The target was the histone acetyltransferase Rv0428c-like SH3 domain-containing protein from Actinomycetes, or possibly one domain of it: MNPGLGARLNITITPSDVGKRVTTRRRVPEGFRDAVGRLEFWRDGVLGVRKRDGTLVEIPQETLAAAKVVPG

The starting binder was an antibody Fv, made of heavy-chain and light-chain variable domains: VH: EVQLVQSGAEVKKPGSSVKVSCKASGGTFSNSDISWVRQAPGQGLEWMGVIILNFDATNYAQKFQGRVTITADESTSTAYMELSSLRSEDTAVYYCARSEANISGWISWGQGTLVTVSS VL: NFMLTQPHSVSESPGKTVTISCTRSSGNIGNYSLQWYQQRPGSAPTTVIYEYKKRHSGVPDRFSGSIDSSSNSASLTISGLKTEDEADYYCQSLDKYTYLSVFGGGTKLTVL

Modelled complex:
Amino acid sequence: MNPGLGARLNITITPSDVGKRVTTRRRVPEGFRDAVGRLEFWRDGVLGVRKRDGTLVEIPQETLAAAKVVPG
Amino acid sequence: EVQLVQSGAEVKKPGSSVKVSCKASGGTFSNSDISWVRQAPGQGLEWMGVIILNFDATNYAQKFQGRVTITADESTSTAYMELSSLRSEDTAVYYCARSEANISGWISWGQGTLVTVSS
Amino acid sequence: NFMLTQPHSVSESPGKTVTISCTRSSGNIGNYSLQWYQQRPGSAPTTVIYEYKKRHSGVPDRFSGSIDSSSNSASLTISGLKTEDEADYYCQSLDKYTYLSVFGGGTKLTVL
Repeated sequence: MNPGLGARLNITITPSDVGKRVTTRRRVPEGFRDAVGRLEFWRDGVLGVRKRDGTLVEIPQETLAAAKVVPG
Repeated sequence: EVQLVQSGAEVKKPGSSVKVSCKASGGTFSNSDISWVRQAPGQGLEWMGVIILNFDATNYAQKFQGRVTITADESTSTAYMELSSLRSEDTAVYYCARSEANISGWISWGQGTLVTVSS
Repeated sequence: NFMLTQPHSVSESPGKTVTISCTRSSGNIGNYSLQWYQQRPGSAPTTVIYEYKKRHSGVPDRFSGSIDSSSNSASLTISGLKTEDEADYYCQSLDKYTYLSVFGGGTKLTVL
């Protein structure tokens, strides 16, 4: 659970959710970056999220601030 | 460009509540963080809280914790801020401000809603 | 938990350069998002700079943002001052761990 954030903003996905649509938020020096799409892989400490435009976003697990499964 | 249009000015009595709306048009409402900011007459800007739409999560400034509720209705592309137990010190212009996903900063501002609290 | 301190007012002549400072009371300024907003009298704020140095669409390149880790401060610099630059300027920072946001007290810029 991240300090100072409400109970709803945490990481609720696991590697068993590969193949599902997810919303993710990662920390970067400037603030946050979100990626919403299909969780294509989660291995070796990296998540791969494929956005609808075909872009693959690779997310180091240690930067992940929040994530959850979403419809669709 | 996303435009934010807020509900009209309100006059309220002490002890009552106000709910201000902020409707987004001309773009995508989802993938947004919506903050509420107020400005008392002659004073600076004061952040009240945020709703993080991708996660349906809220956070509030300590000063407003317990009195403010921020919600959103994605089907109408509208965010709401409700402030309860109003006092005369709550007289201010209330603004909504929006950041897009992958931009950490508010790039769209509503026009403001004057809320006057008087006996 | 932290404050952003701005000078109350600054003034300068048309054509000159002004710098408005924003000093963070605790935590390294380079680890948090920081923005600059302009507010003309009677109007809603508008975004000038976001993410420390990025200009919002339509903002002239004579507006620039910078940070200085040694003084733990950010600066908004406006060169080639014009009378229409007369406004209040606010810095704002987001704590990416607590999701709390704070404004500086604001700086009134007068162009004489």

Numbering is sequential along each chain. Every structure and every change in binding here was computed, not measured.

The site centred on the target's strands from T23 to R27 and from F32 to V36, joined by the V28–G31 loop, along with the A66–K68 strand and a loop carrying L9. At the start, heavy-chain F55 lay against target L9, T23–R25 and A66–K68, while the light chain gathered around the V28–G31 loop. Salt bridges linked heavy-chain D33 to target R25 and light-chain E51 to target R33. Each variant was made from the best design so far, called the parent, and compared with it.

The light-chain K96→L variant's predicted engagement with the target remained about steady. In CDR-L3, the lysine had hydrogen-bonded to the backbone of target V28 and P29. Leucine gave up those bonds but kept the main-chain bond to target R27 and the packing against R27, G31 and F32. The lysine's charged tip therefore seemed dispensable, but with no gain the swap was not kept.

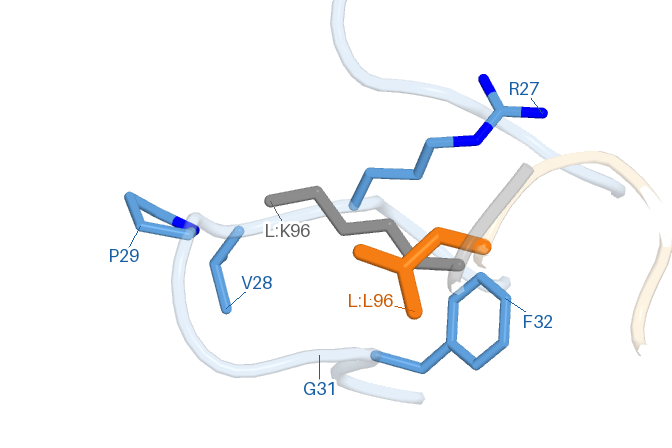
Light-chain K96→L is shown with the old side chain in gray, the new one in orange, and target R27, V28, P29, G31 and F32 in blue. In every panel, a dashed line is a polar contact in that particular model; a bond that most other predictions lack is treated as absent in the text.

As for the light-chain Y97→A variant, it was predicted to bind about the same as the parent. Removing this CDR-L3 ring ended its contact with target R27, and light-chain K96 lost its main-chain bond to that arginine. New backbone hydrogen bonds, from heavy-chain F55 to target K68 and heavy-chain T58 to target A7, may have compensated. The parent stayed.

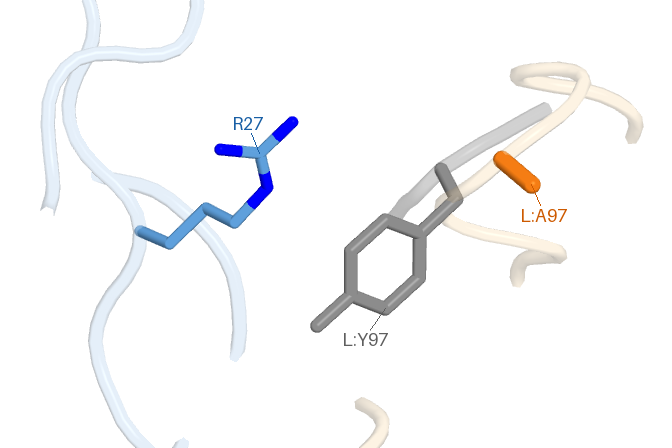
Light-chain Y97→A is shown beside target R27.

Once heavy-chain N54→R was introduced, the antibody became a tighter binder in the model. This CDR-H2 asparagine had hydrogen-bonded to target D34. Arginine packed against the same aspartate, formed a salt bridge with it and added a main-chain hydrogen bond to target K68. Pairing a long, positive side chain with the carboxylate probably outweighed a lost contact between light-chain Y99 and target R25. This variant became the parent.

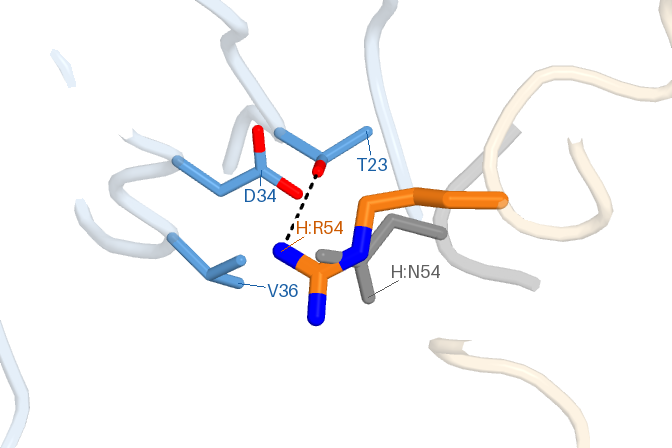
Heavy-chain N54→R is shown with target T23, D34 and V36.

By the model's reckoning, the heavy-chain I52→D variant was a far weaker binder than the parent. The isoleucine, in CDR-H2, had rested against target L9. The variant could not be placed reliably on the target, so its contacts were unknown. A likely cause was the cost of stripping water from a carboxylate beside a leucine, which offers no polar partner. Isoleucine was retained.

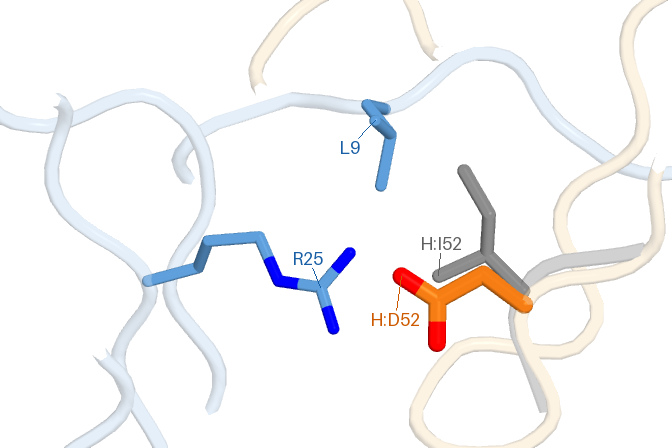
Heavy-chain I52→D is laid onto the parent's pose, near target L9 and R25.

With heavy-chain R54→S and light-chain Y97→R together, the modelled complex seemed much more loosely bound, and no trustworthy arrangement emerged. Serine could not supply the salt bridge to target D34, and the new arginine put positive charge where tyrosine had leaned on target R27. Either change could have hurt, and their shares could not be separated. Both were dropped.

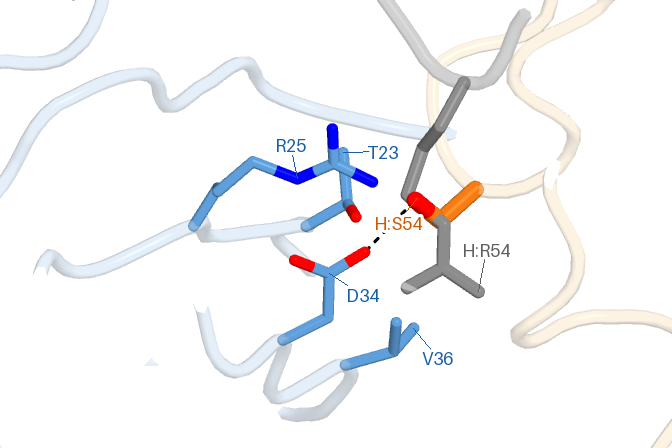
Heavy-chain R54→S is shown with target T23, R25, D34 and V36.

For the light-chain Y99→W variant, computed engagement with the target was essentially unchanged. The CDR-L3 tyrosine had touched target L9 and F32, and tryptophan kept both while also reaching R25. A wider ring thus added contact without an evident benefit, and the parent stood.

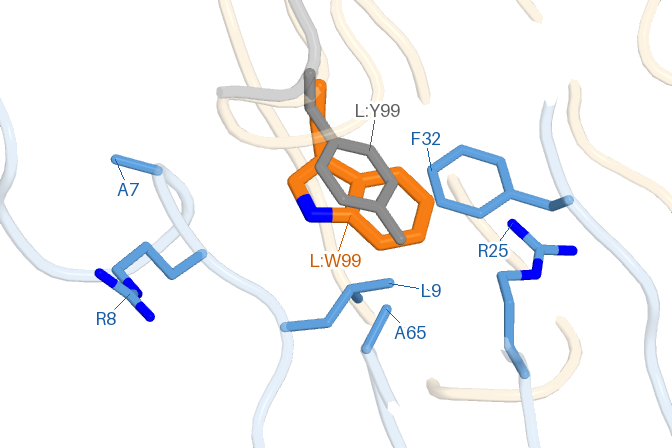
Light-chain Y99→W is shown among target A7, R8, L9, R25, F32 and A65.

The light-chain G30→Q variant came out this way: it was expected to bind about as well as the parent. Glycine at this CDR-L1 position only grazed target P29, and glutamine did no more. The added side chain apparently found no partner at the rim of the interface, and it was not adopted.

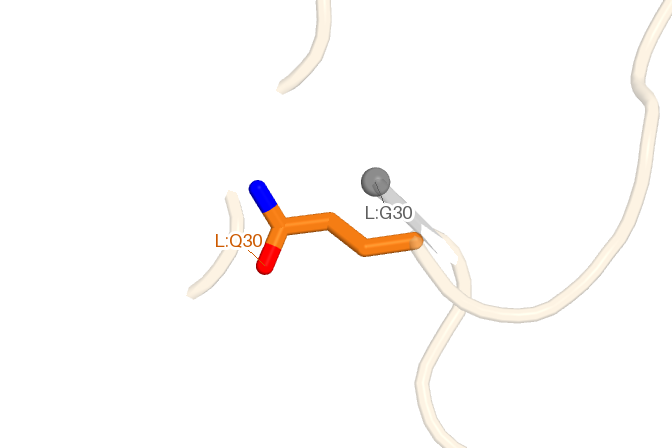
Light-chain G30→Q is shown with no target residue near enough to draw.

Once heavy-chain R54→L and heavy-chain N102→D were introduced, the antibody became a weaker predicted binder and sat differently on the target. Leucine lost the salt bridge to target D34, instead lying against R25, A66 and K68, with a main-chain bond to target N10. In CDR-H3, aspartate kept the asparagine's contact with target R33 but lost its hydrogen bond to the D34 backbone, perhaps because a carboxylate lacks the amide's donor. Neither swap could be blamed alone, and neither was kept.

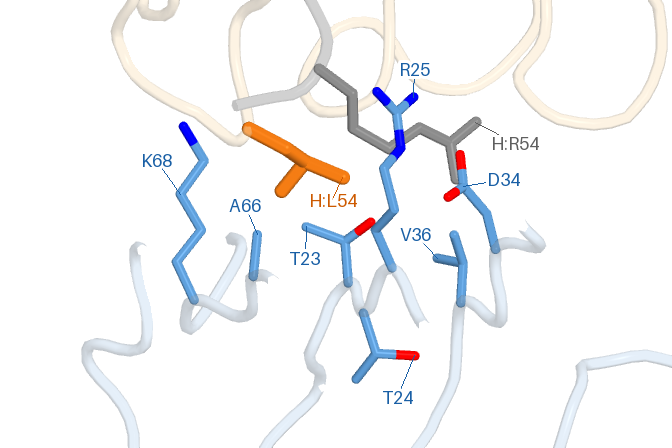
Heavy-chain R54→L is shown with target T23–R25, D34, V36, A66 and K68.

The model judged the light-chain S33→H variant a weaker binder than the parent. The small CDR-L1 serine had hydrogen-bonded to the backbone of target E30, whereas histidine pressed against E30 and G31 without that bond. Heavy-chain S104 and light-chain K96 both lost touch with target G31, and heavy-chain R54 came near the similarly charged target R25. The ring may have crowded the target's loop, and serine stayed.

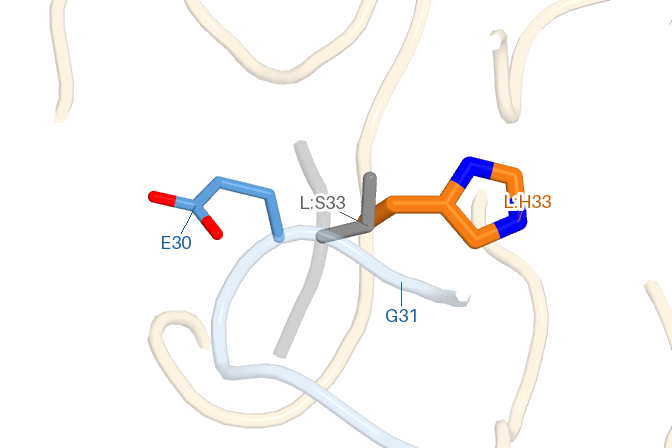
Light-chain S33→H is shown beside target E30 and G31.

With heavy-chain F55→R, the predicted complex seemed far more loosely bound. The CDR-H2 phenylalanine had nestled among target L9, T23, T24, R25, A66 and A67. No dependable structure was obtained for the variant, but a charged group plausibly suited this largely nonpolar patch poorly, especially next to target R25. The swap was discarded.

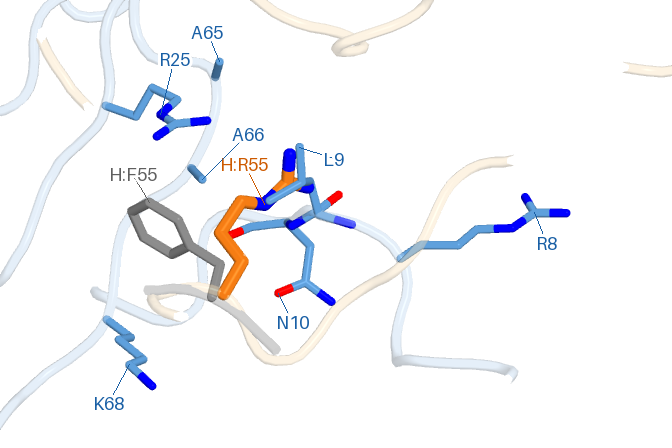
Heavy-chain F55→R is laid onto the parent's pose, near target R8–N10, R25, A65, A66 and K68.

The heavy-chain F55→Y variant's engagement with the target was predicted to fade. Tyrosine preserved most of the ring's contacts, exchanged target T24 for K68 and even hydrogen-bonded to the backbone of target R25. That bond may not have repaid the cost of burying a hydroxyl in a snug space. The parent kept its phenylalanine.

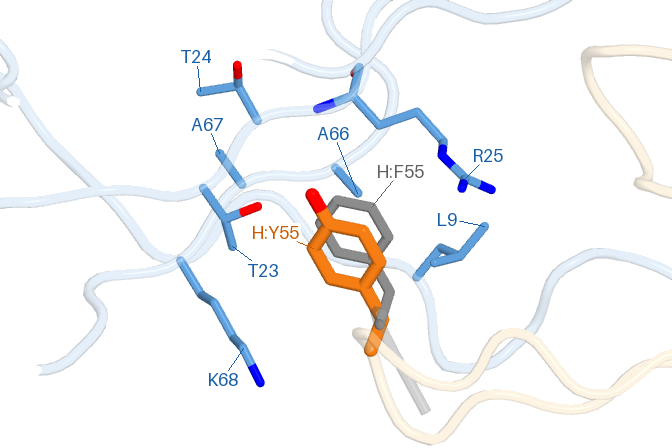
Heavy-chain F55→Y is shown among target L9, T23–R25 and A66–K68.

As for the variant combining heavy-chain D56→R and light-chain S33→R, it bound far worse in the model. The heavy-chain position, in CDR-H2, only skimmed target A7 before and after. The light-chain arginine kept the hydrogen bond to target E30's backbone and added packing there. However, CDR-H3 lost contacts: heavy-chain N102 left target R33, and heavy-chain S104 lost both target G31 and its bond to the F32 backbone. Crowding at light-chain position 33 would fit the histidine result, though the pairing left the cause open. Both swaps were set aside.

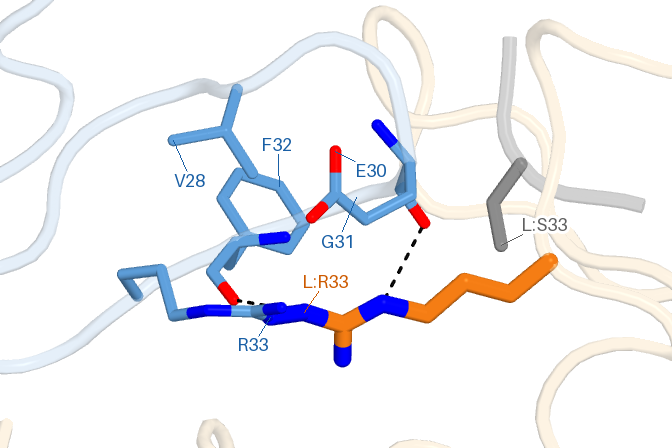
Light-chain S33→R is shown with target V28 and E30–R33.

Once light-chain N31→D was introduced, the predicted binding became neither appreciably tighter nor weaker. Both side chains made only glancing contact with target P29 from the edge of CDR-L1. The new negative charge seemed to have little to act on, and the parent was unchanged.

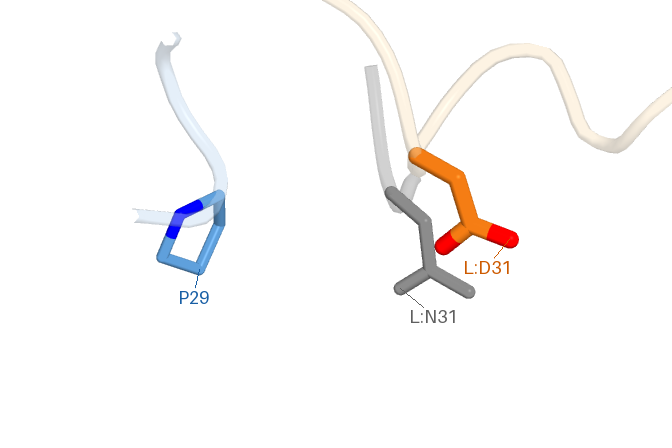
Light-chain N31→D is shown near target P29.

By the model's reckoning, the light-chain K54→Y variant was a much weaker binder than the parent. This CDR-L2 lysine had sat close to target R33, an apparent repulsion. Tyrosine removed the charge and lay against target E30, but the antibody shifted. Light-chain K96 gained a bond to the backbone of target G31, and light-chain Y97 reached target P3. Meanwhile, heavy-chain F55 lost target L9, and heavy-chain N102 lost target R33 and D34. These heavy-chain losses probably exceeded any local relief, and lysine was retained.

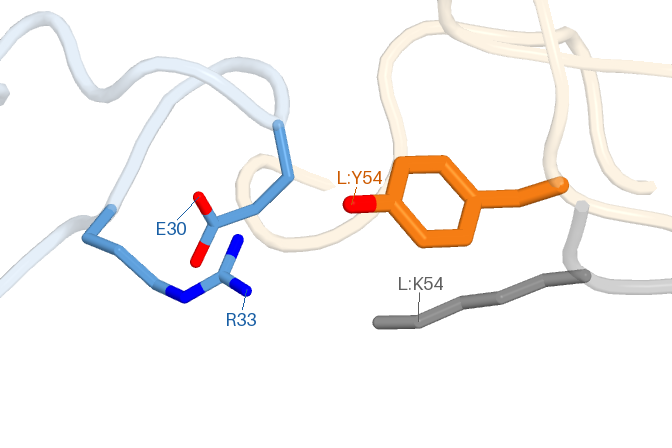
Light-chain K54→Y is shown with target E30 and R33.

With heavy-chain N102→Y and light-chain Y52→F, the computed complex seemed more loosely bound. The heavy-chain tyrosine scarcely reached target R33 and lacked the asparagine's bond to the D34 backbone. In CDR-L2, phenylalanine had no hydroxyl to bond to target P29's backbone, and its contact with target E30 dwindled. Heavy-chain S104 traded packing against target G31 for a bond to the E30 backbone. Each swap removed a polar anchor, so either could have contributed, and neither went forward.

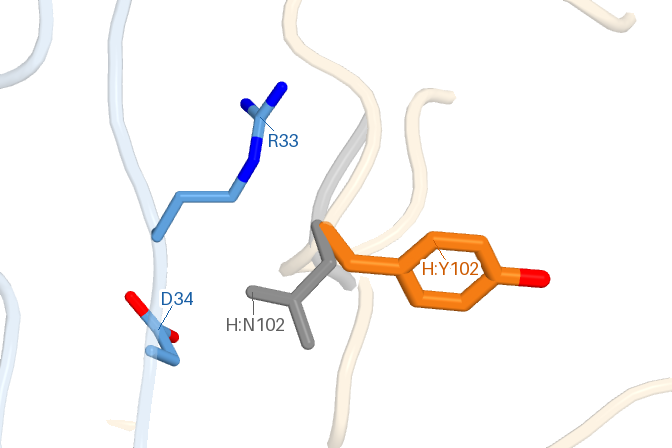
Heavy-chain N102→Y is shown beside target R33 and D34.

The heavy-chain R54→W variant's modelled engagement with the target fell sharply, leaving no credible docked structure. Tryptophan could not replace the arginine's salt bridge to target D34, and its rigid ring may have fitted badly where a flexible chain had lain. Size alone seemed not to explain arginine's advantage, and arginine remained.

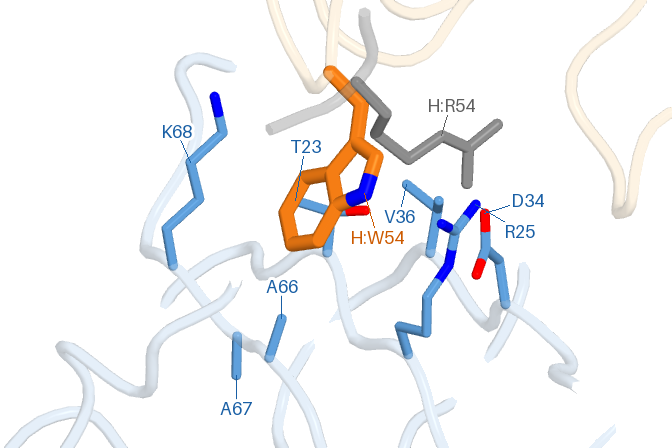
Heavy-chain R54→W is shown with target T23, R25, D34, V36 and A66–K68.

For the light-chain Y99→I variant, the prediction was that it bound the target better. Isoleucine touched target L9 and F32 just as tyrosine had, so its own contacts did not explain the gain. Elsewhere, heavy-chain F55 picked up target K68, and heavy-chain S104 bonded to the backbone of target E30, while light-chain S33 went from bonding with E30 to resting against it. A compact, branched side chain may have let the interface settle in a way that neither aromatic ring allowed. This variant became the parent.

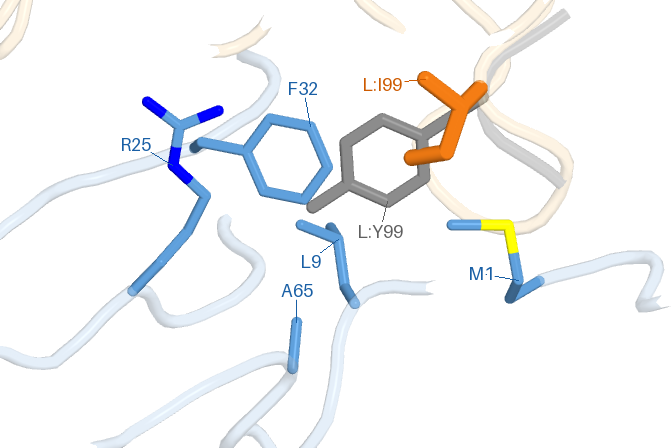
Light-chain Y99→I is shown among target M1, L9, R25, F32 and A65.

Once light-chain Y32→H and light-chain S33→G were introduced, the antibody became a tighter predicted binder. Before, the tyrosine had hardly met target P29, and the serine had lain against target E30. Afterwards, both CDR-L1 positions formed backbone-to-backbone hydrogen bonds with target P29, although light-chain L94 lost target F32 and light-chain K96 stopped packing against target V28. Glycine's small size and flexibility may have let the loops approach, but neither swap was tested alone. Both were kept.

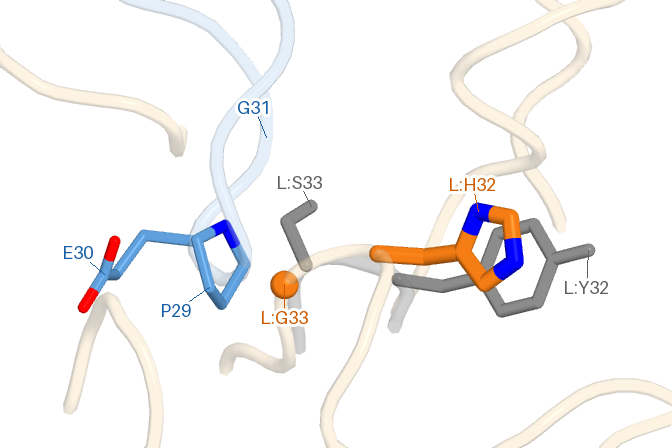
Light-chain Y32→H and S33→G are shown with target P29, E30 and G31.

The best design overall carried heavy-chain N54→R and light-chain Y32→H, S33→G and Y99→I. It was predicted to bind far better than the start, with a confidently modelled interface.

Its sequence was: VH: EVQLVQSGAEVKKPGSSVKVSCKASGGTFSNSDISWVRQAPGQGLEWMGVIILRFDATNYAQKFQGRVTITADESTSTAYMELSSLRSEDTAVYYCARSEANISGWISWGQGTLVTVSS VL: NFMLTQPHSVSESPGKTVTISCTRSSGNIGNHGLQWYQQRPGSAPTTVIYEYKKRHSGVPDRFSGSIDSSSNSASLTISGLKTEDEADYYCQSLDKYTILSVFGGGTKLTVL

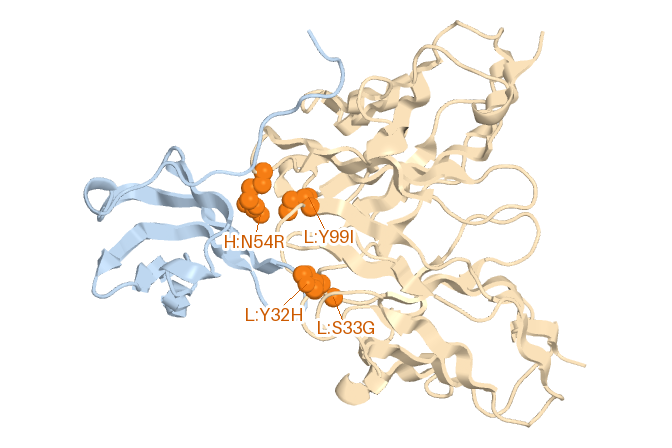
The whole final complex is shown with the target in pale blue, the binder in pale orange and the side chains changed from the start as orange spheres.

Against this target, the predictions favored a nonpolar centre flanked by matched charges. The centre consisted of phenylalanine at heavy-chain 55 against target L9, T23–R25 and A66–K68, isoleucine at heavy-chain 52 against target L9, and isoleucine at light-chain 99 against target L9 and F32. Beside it, heavy-chain 54 did best as an arginine paired with target D34. The salt bridges from heavy-chain D33 to target R25 and light-chain E51 to target R33 were still present in the best design, though never tested by a swap.

Around the target's V28–G31 loop, the predictions favored close backbone hydrogen bonding, with histidine and glycine together at light-chain 32 and 33, supported by light-chain Y52 and heavy-chain S104. Light-chain 30, 31, 96 and 97 tolerated the single swaps tried without benefit. The predictions argued against charge or an added hydroxyl at heavy-chain 55, aspartate at heavy-chain 52, bulk at light-chain 33 and giving up the arginine at heavy-chain 54. They also favored lysine over tyrosine at light-chain 54, despite the like charge of target R33 beside it.